# Substitutions in an antibody Fv directed at a cyanobacterial SH3b domain

The target is an SH3b domain-containing protein from Cyanophyceae: MSDCNVRIVGRERGTRVNLRDGAGTEYSSPSYLLVGQYVNMLNNASGNRISREDSEGYTWYYVEYEPSATRGWLREDFIAPRCS

The starting Fv, numbered sequentially along each chain, is: VH: QVQLQQSDAELVKPGASVKISCKASGYTFTSYFIHWAKQKPEQGLEWIGYIYPKNGKIKYNEKFKGKATLTADKSSSTAYMQLNSLTSEDSAVYFCKRGARGHWGQGTTLTVSS VL: DIQMTQSPASLSVSVGETVTITCRASENIDYKLAWYQQKQGKSPQLLVYAAYWLKDGVPSRFSGSGSGTQYSLKINSLQSEDFGSYYCQHSDPDNDTFGGGTRLEIK

Predicted structure:
């Protein structure tokens, strides 16, 4: 898949969403993003979306907040289902 | 290849206890939560709780605290659910599943008959 | 706790028809919704997760939609193997809830 820009979703715009250093809630969250912000979903060298399953079977995606070049993992349910 | 094999159907009397097994294969047992669900005819699915075999973390649906006891045996890659003080309301099909959205076992039918 | 209200409870339809099943949450669940199919005598099977994403191997005639408190599963051009029961589920660390189910029967 090509790169895609997606909106962070949640109950209320401006609330925090943890940006984790691994795929799972057990990983630390050295940074956060806000509901309503956009991130780029990152691909590996083969062009495939970088993803991992956590211990619940949820898919996490590796993303980048372009303005600060901050990277981390977001669980699929915090990401709008379509690229912008 | 991922498989959860549950124990056979049980027919038991009221007041007894039963222990349902869920043997995992095709993946690293300690890497995923095991959830349990109850399904009565015409009443849909109810979540019972989960166990994380890696560290033994457990969470129960409040409705099932005292009714269900979840355990896991890492050496046999098997999760267990014990149901106590059985009544006819406990007659149902019980499923184990890997994680919240993972693979499901085939189900174990429990019939509580006086 | 979040309650999931699923409708209709049952449908009688013919092969080739288009079906829509809905699931309403008592509060905003922000796409944290899955759809399952269960054939009689079998375990439930995941169809859609995060409201929209098809699990690998699920035919493209299935699609999920919705946001906030209102979500739908659509089956275009129903096939004979699609008959059975369908359940929505909301899941997060503090709350796991299934909808009441929808039986999809041959007319």
């Amino acid at each position: 898949m090509s790169d895609c820009n997606v909106r962070i979703v949640g109950r209320e715009r401006g609330t925090r969403v943890n940006l984790r250093d691994g795929a799972g809630t057990e990983y630390s969250s050295p940074s956060y993003l806000l509901v309503g912000q956009y991130v780029n979903m990152l691909n590996n060298a083969s062009g495939n979306r970088i993803s991992r399953e956590d211990s619940e079977g949820y898919t996490w995606y590796y993303v980048e907040y372009e303005p600060s070049a901050t990277r981390g993992w977001l669980r699929e349910d915090f990401i709008a289902p379509r690229c912008s | 290849q991922v498989q959860l094999q549950q124990s056979d159907a049980e027919l038991v009397k009221p007041g007894a206890s039963v222990k349902i097994s869920c043997k995992a294969s095709g993946y690293t047992f300690t890497s995923y939560f095991i959830h349990w669900a109850k399904q009565k005819p015409e009443q849909g699915l109810e979540w019972i709780g989960y166990i994380y075999p890696k560290n033994g973390k457990i969470k129960y649906n409040e409705k099932f605290k005292g009714k269900a006891t979840l355990t896991a045996d890492k050496s046999s890659s098997t999760a267990y659910m014990q149901l106590n003080s059985l009544t006819s309301e406990d007659s149902a099909v019980y499923f184990c599943k890997r994680g919240a959205r993972g693979h499901w076992g085939q189900g174990t039918t429990l019939t509580v008959s006086s | 706790d979040i309650q999931m209200t699923q409708s209709p409870a049952s449908l009688s339809v013919s092969v080739g028809e288009t079906v829509t099943i809905t699931c309403r949450a008592s509060e905003n669940i922000d796409y944290k919704l899955a759809w399952y199919q269960q054939k009689q005598g079998k375990s439930p099977q995941l169809l859609v997760y995060a409201a929209y994403w098809l699990k690998d191997g699920v035919p493209s005639r299935f699609s999920g939609s919705g946001s906030g408190t209102q979500y739908s599963l659509k089956i275009n051009s129903l096939q004979s193997e699609d008959f059975g029961s369908y359940y929505c589920q909301h899941s997060d660390p503090d709350n796991d809830t299934f909808g009441g189910g929808t039986r999809l029967e041959i007319k």

All structures and binding effects described here are inferred by computation rather than observed.

## Step 1: heavy Phe33→Leu and Gly99→Tyr

Within the heavy chain, Phe33→Leu in CDR-H1 and Gly99→Tyr in CDR-H3 together decrease predicted affinity for the target. The first removes an aromatic ring, and the second adds one in place of a flexible glycine. Neither the starting design nor the variant docks convincingly, so contacts cannot explain the decline. The starting design remains the current lead.

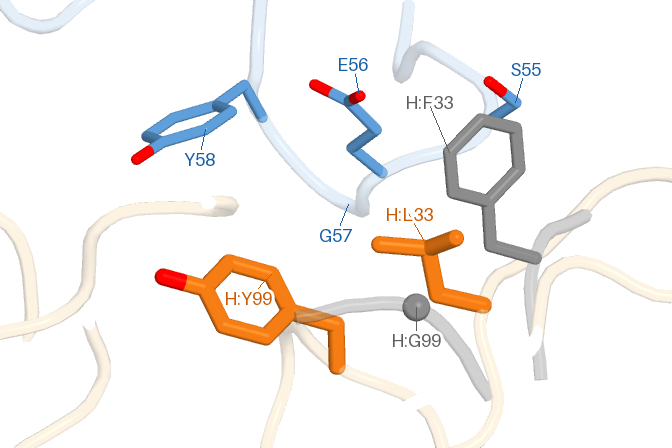
Heavy Phe33→Leu and Gly99→Tyr with target Ser55 to Tyr58, showing old side chains in gray, new ones in orange and target residues in blue. Dashes in these pictures mark polar contacts in a single prediction; the description keeps to bonds found in a majority of the models.

## Step 2: heavy Tyr50→Ala

With heavy Tyr50→Ala in place, the target is predicted to be engaged less well than by the current lead. This CDR-H2 substitution cuts a large aromatic side chain down to a methyl group. The binding mode is again uncertain before and after, leaving the cause unknown. Tyr50 is kept.

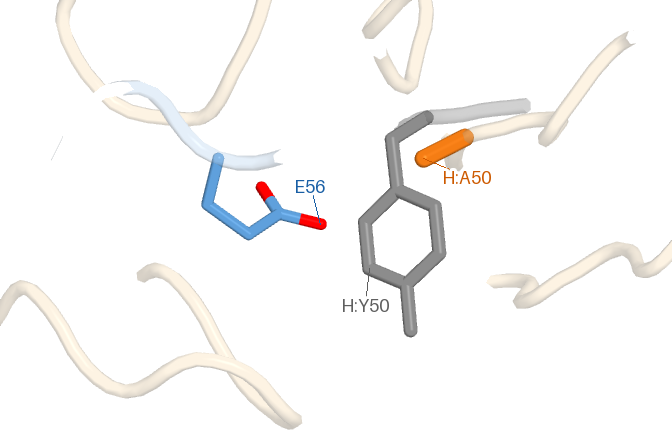
Heavy Tyr50→Ala, shown with target Glu56.

## Step 3: heavy Ala100→Val

For the heavy Ala100→Val variant, predicted affinity rises sharply, and a well-defined complex appears. In CDR-H3, Val100 forms a backbone-to-backbone hydrogen bond with target Glu56 and rests against target Tyr58.

Alanine has the same backbone groups, so the advantage presumably comes from the side chain. Branched valine offers more nonpolar surface to the tyrosine ring and favors an extended backbone, which may help align the hydrogen bond. This variant becomes the current lead.

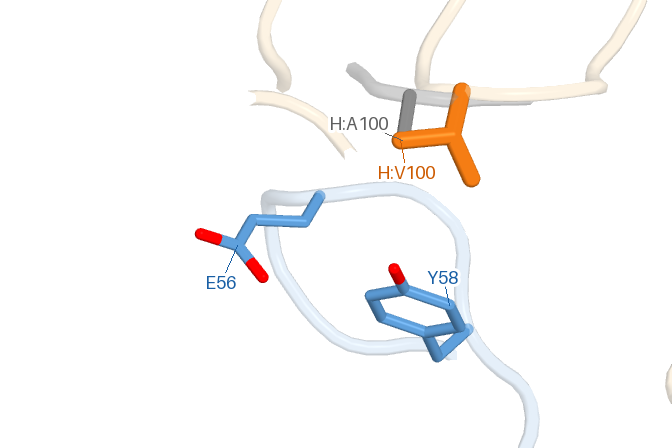
Heavy Ala100→Val, shown with target Glu56 and Tyr58.

## Step 4: light Tyr49→Phe

In the light-chain framework, Tyr49→Phe increases predicted affinity. Tyr49 lies against target Glu76 and hydrogen-bonds to target Tyr61. Phenylalanine preserves the Glu76 contact but lacks the hydroxyl needed for the bond. A salt bridge between light Lys32 and target Asp77 also disappears.

These losses do not explain the gain. One possibility is that the hydrogen bond fails to repay the cost of stripping water from the hydroxyl. Phe49 is carried forward.

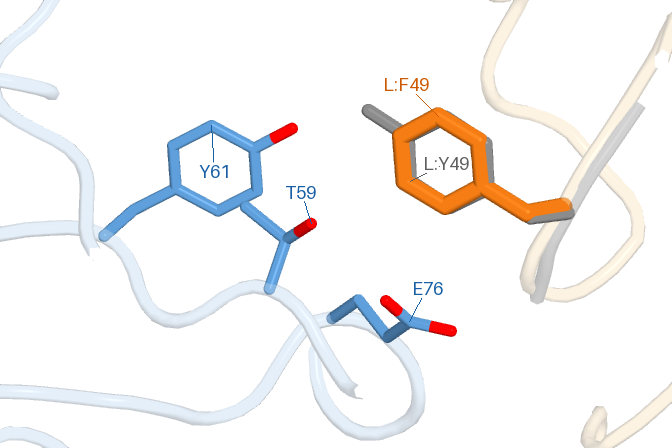
Light Tyr49→Phe, shown with target Thr59, Tyr61 and Glu76.

## Step 5: heavy Tyr52→Leu and light Tyr31→Ile

With heavy Tyr52→Leu and light Tyr31→Ile in place, modelled engagement is far poorer than for the current lead. Heavy Tyr52, in CDR-H2, touches target Ser55, whereas leucine finds no lasting contact. Light Tyr31, in CDR-L1, covers target Val9 and Gly10, whereas isoleucine meets target Asp77 instead.

Both shorter side chains lose a target loop, suggesting that the reach and flat faces of the rings matter. Their separate effects are unknown, and both tyrosines stay.

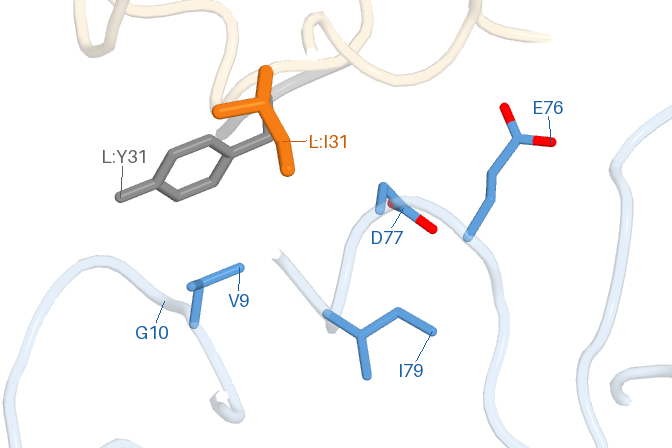
Light Tyr31→Ile, shown with target Val9, Gly10, Glu76, Asp77 and Ile79.

## Step 6: light Asp30→Tyr and Pro93→His

For the variant combining light Asp30→Tyr and Pro93→His, computed affinity falls. In CDR-L1, Asp30 gives up its salt bridge with target Arg11, and tyrosine instead lies against target Gly10 and Arg11. In CDR-L3, Pro93 contacts target Glu56 and Tyr58. Histidine retains Glu56 and hydrogen-bonds to it, but leaves Tyr58.

Elsewhere, light Lys32 regains its salt bridge with target Asp77, while light Asn28 loses target Arg11. Either substitution could account for the net decline, and neither is adopted.

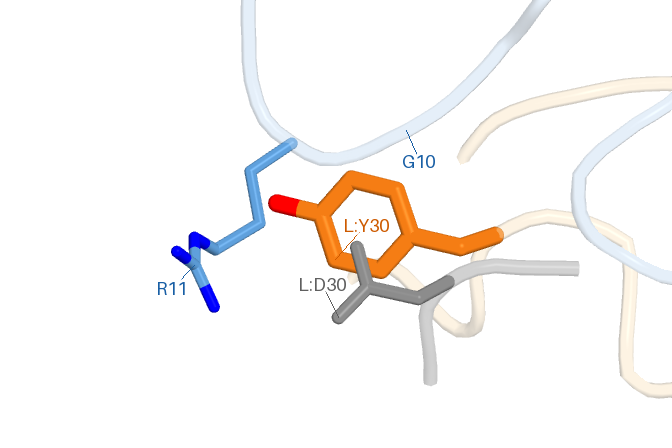
Light Asp30→Tyr, shown with target Gly10 and Arg11.

## Step 7: light Lys32→Arg and Ser91→Ala

Within the light chain, Lys32→Arg and Ser91→Ala together increase predicted affinity. Lys32, in CDR-L1, touches target Asp77 and sits near the like charge of target Arg75. Arginine remains near that charge, but forms a salt bridge with Asp77 and reaches target Tyr58. Its broad guanidinium group is well suited to meeting both a carboxylate and an aromatic ring.

In CDR-L3, Ala91 keeps serine's backbone hydrogen bond to target Tyr58. Light Tyr31 also gains contact with target Asp77. The arginine contacts offer a plausible explanation, but the gain belongs to the pair, and both enter the current lead.

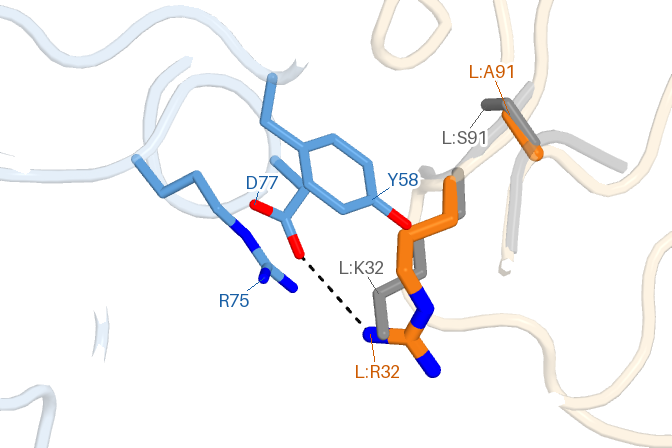
Light Lys32→Arg and Ser91→Ala, shown with target Tyr58, Arg75 and Asp77.

## Step 8: light Tyr52→Trp and Pro93→His

With light Tyr52→Trp and Pro93→His in place, the target is expected to be held much more weakly than by the current lead. Tyr52, in CDR-L2, spans target Ala80 and Pro81, while tryptophan here touches only Pro81. His93 again trades contact with target Tyr58 for a hydrogen bond to target Glu56.

Heavy Arg101 also loses its hydrogen bond to target Thr59, and light Asn28 and Tyr31 lose target Arg11 and Gly10, respectively. His93 has now accompanied two declines, hinting that proline's rigidity or packing is useful. The current lead is unchanged.

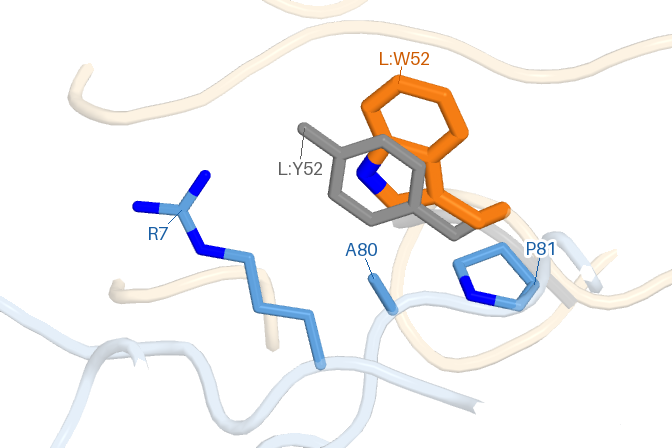
Light Tyr52→Trp, shown with target Arg7, Ala80 and Pro81.

## Step 9: heavy Arg101→Lys and light Ala91→Ser

For the variant with heavy Arg101→Lys and light Ala91→Ser, predicted affinity falls steeply. In CDR-H3, lysine reproduces arginine's hydrogen bond to target Thr59 and salt bridge with target Glu76. Ser91, however, loses the backbone bond to target Tyr58, although serine made it before step 7.

Other contacts rearrange. Heavy Tyr32 gains a hydrogen bond to target Glu53, and light Asp30 gains contacts with target Gly10 and the Arg11 backbone. Light Tyr31, Ala50 and Tyr52 lose target Asp77, Glu76 and Ala80, respectively. The light chain may sit less snugly, but neither substitution can be singled out. Both are discarded.

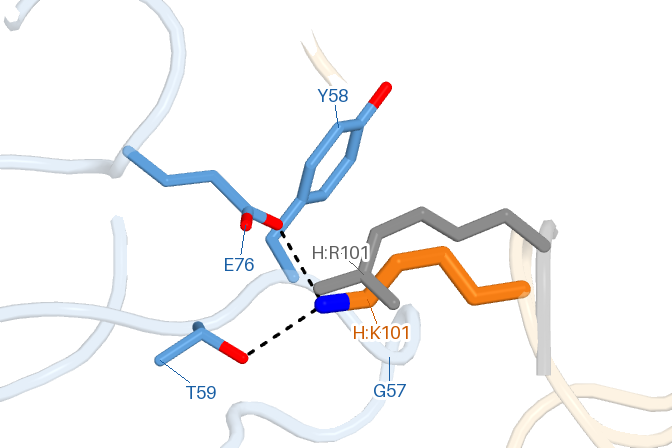
Heavy Arg101→Lys, shown with target Gly57, Tyr58, Thr59 and Glu76.

## Step 10: light Asp30→Tyr

On its own, light Asp30→Tyr does not appreciably alter predicted affinity. Aspartate's contact and salt bridge with target Arg11 give way to packing against target Gly10 and Arg11. Light Asn28 loses target Arg11, and light Ala50 loses target Asp77.

The ring appears to compensate for the lost charge pair. This points toward His93 as the liability in step 6, although the background has since changed. With no gain, Asp30 stays.

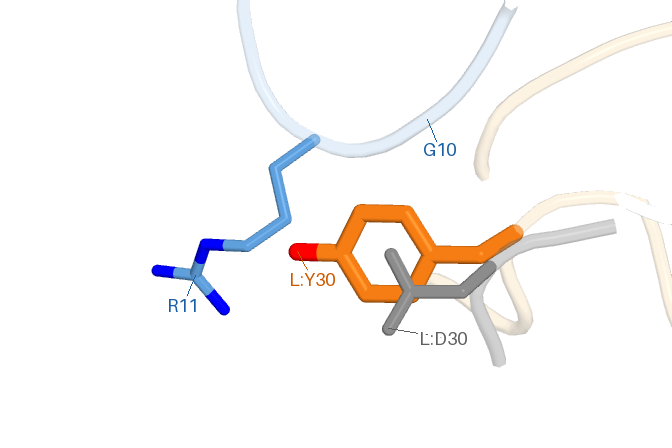
Light Asp30→Tyr, shown beside target Gly10 and Arg11.

## Step 11: heavy Ser31→Thr and light Tyr52→Asp

With heavy Ser31→Thr and light Tyr52→Asp in place, predicted engagement is far worse than for the current lead, and no reliable binding mode remains. Heavy Ser31, in CDR-H1, only grazes target Ser55, and threonine adds just a methyl group. Light Tyr52 covers target Ala80 and Pro81, a nonpolar patch ill suited to a short, charged side chain. Aspartate is therefore the likelier cause, though it is not tested alone. Neither substitution is kept.

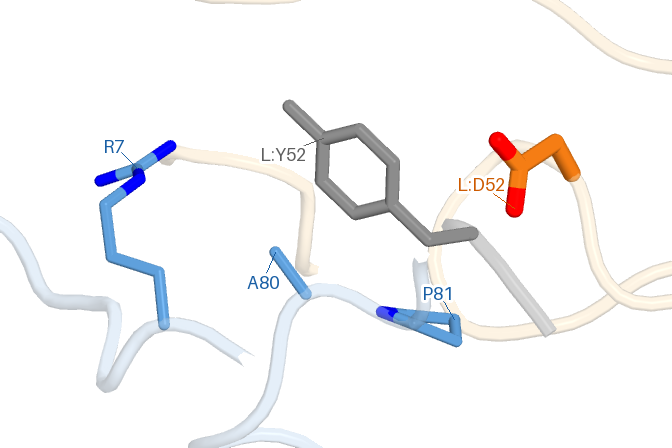
Light Tyr52→Asp, shown with target Arg7, Ala80 and Pro81.

## Step 12: heavy Tyr32→Arg and Tyr52→Met

For the heavy Tyr32→Arg and Tyr52→Met variant, modelled affinity drops markedly. Tyr32, in CDR-H1, lies along target Glu53, Asp54 and Ser55. Arginine forms a salt bridge with Glu53 and retains Ser55, but loses Asp54. Met52 only brushes target Ser55, where tyrosine makes firm contact. Light Asp30 and Trp53 also lose packing against target Arg11 and Met41, respectively.

The added charge pair apparently cannot make up for the lost aromatic surfaces. The current lead stands.

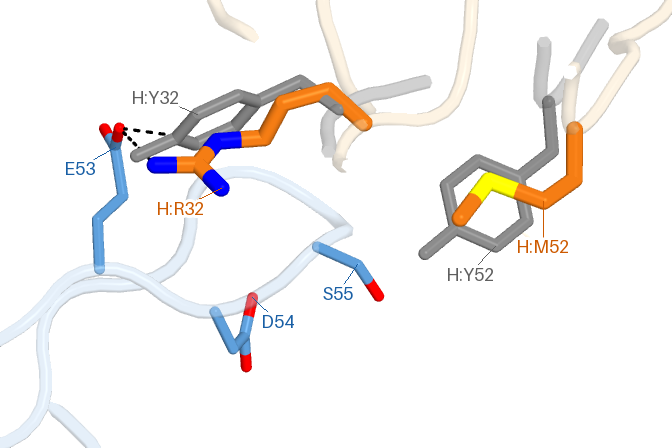
Heavy Tyr32→Arg and Tyr52→Met, shown with target Glu53, Asp54 and Ser55.

## Step 13: heavy Ser31→Leu and Arg98→Ala

Within the heavy chain, Ser31→Leu and Arg98→Ala greatly decrease predicted affinity and leave the docking uncertain. Arg98, in CDR-H3, forms a salt bridge with target Glu53 that alanine cannot make, while Ser31 has only a marginal contact with target Ser55. Losing the bridge is a plausible cause. However, both substitutions at heavy position 31 accompany large declines, so added bulk there may also matter. Ser31 and Arg98 remain.

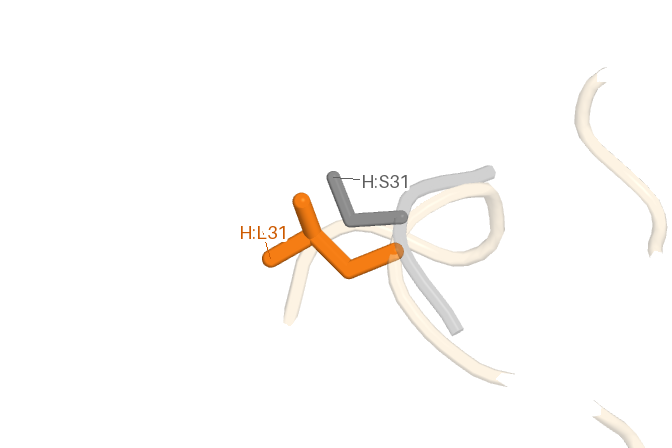
Heavy Ser31→Leu laid onto the current lead's pose, with no target residue close enough to be drawn.

## Step 14: light Tyr31→Ala and Arg32→Trp

With light Tyr31→Ala and Arg32→Trp in place, the target is predicted to be engaged far less well, and the complex is no longer well defined. Tyr31 contacts target Val9, Gly10 and Asp77, and hydrogen-bonds to the Gly10 backbone. Alanine is too small to cover this surface. Tryptophan removes the repulsion between Arg32 and target Arg75, but cannot replace the salt bridge with target Asp77. The pair probably deprives CDR-L1 of its main anchors and is set aside.

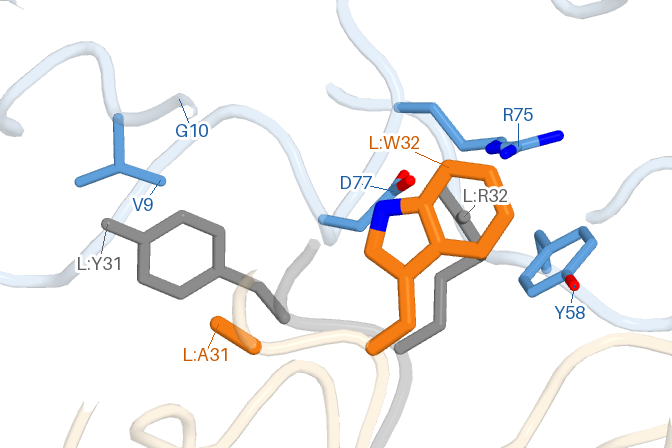
Light Tyr31→Ala and Arg32→Trp laid onto the current lead's pose, with target Val9, Gly10, Tyr58, Arg75 and Asp77.

## Step 15: heavy Arg101→His and light Tyr52→Trp

For the variant with heavy Arg101→His and light Tyr52→Trp, predicted affinity rises. Arg101 hydrogen-bonds to target Thr59 and forms a salt bridge with target Glu76. The more compact histidine gives up both, instead lying against Glu76 and hydrogen-bonding to it. Trp52 now covers both target Ala80 and Pro81, as tyrosine does.

The larger ring may bury this nonpolar patch more fully, though the share of each substitution is unknown. Tryptophan is evidently tolerated here, casting further suspicion on His93 in step 8. Both substitutions are carried forward.

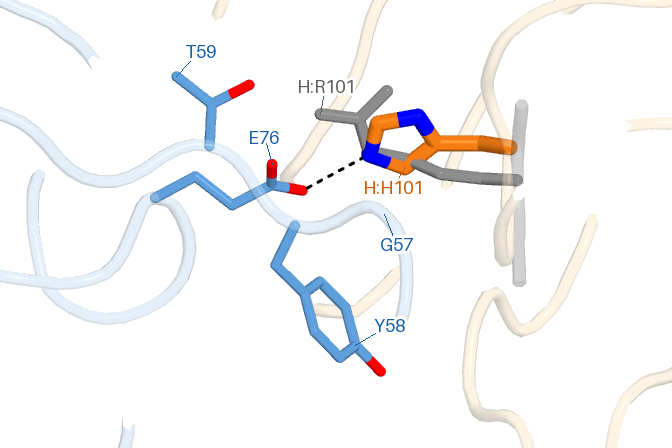
Heavy Arg101→His, shown with target Gly57, Tyr58, Thr59 and Glu76.

## Step 16: light Tyr31→Trp and Arg32→Met

Within the light chain, Tyr31→Trp and Arg32→Met sharply decrease computed affinity, and the binder shifts on the target. Trp31 retains target Val9 and Gly10 but loses Asp77. Uncharged Met32 forms no salt bridge and only skims target Tyr58, Arg75 and Asp77. Both positions thus loosen their hold on Asp77, which may explain the shift. The current lead is retained.

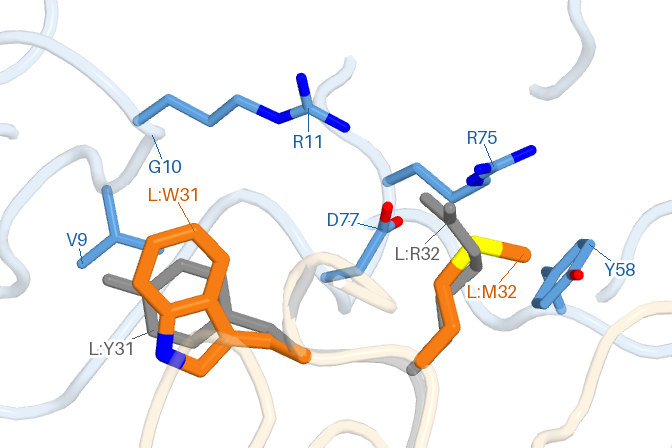
Light Tyr31→Trp and Arg32→Met, shown with target Val9, Gly10, Arg11, Tyr58, Arg75 and Asp77.

## The resulting design and the target's preferences

The best design overall comes from step 15. It carries heavy Ala100→Val and Arg101→His with light Lys32→Arg, Tyr49→Phe, Tyr52→Trp and Ser91→Ala. Its interface is confidently modelled, and its predicted binding is far better than that of the starting design.

Its sequence is: VH: QVQLQQSDAELVKPGASVKISCKASGYTFTSYFIHWAKQKPEQGLEWIGYIYPKNGKIKYNEKFKGKATLTADKSSSTAYMQLNSLTSEDSAVYFCKRGVHGHWGQGTTLTVSS VL: DIQMTQSPASLSVSVGETVTITCRASENIDYRLAWYQQKQGKSPQLLVFAAWWLKDGVPSRFSGSGSGTQYSLKINSLQSEDFGSYYCQHADPDNDTFGGGTRLEIK

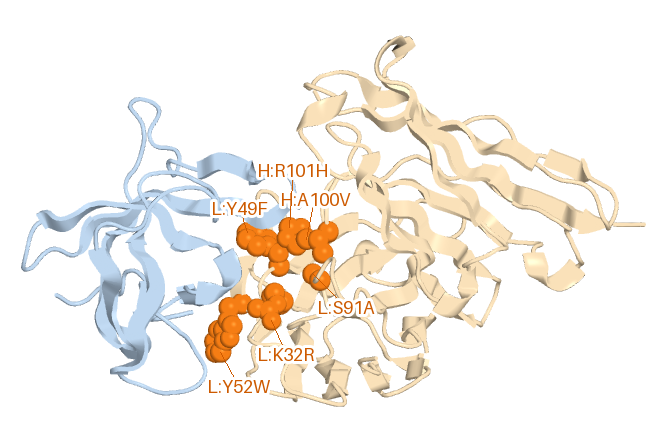
The final complex, with the target in pale blue, the binder in pale orange and side chains that differ from the start as orange spheres.

Along target Glu53 to Tyr58, the predictions favor a small, branched nonpolar residue at heavy 100, the clearest single gain. Around it they favor aromatic rings at heavy 32, 33 and 52, a positive charge at heavy 98, and compact Ala91 and Pro93 in the light chain.

At target Glu76 and Asp77, they favor light Phe49, a hydrogen-bonding ring at heavy 101 and arginine at light 32, despite nearby target Arg75. Light Tyr31 links this site to target Val9 and Gly10, while target Arg11 accepts either aspartate or tyrosine at light 30. Large aromatics at light 52 and 53 suit the nonpolar surface of target Val6, Ile79, Ala80 and Pro81.

The predictions argue against replacing contacting tyrosines with aliphatic residues, placing a charge at light 52, removing the charge at heavy 98 or light 32, and putting histidine at light 93, although each warning rests on paired substitutions. Above all, they disfavor giving up well-fitted packing merely to add a hydrogen bond or salt bridge.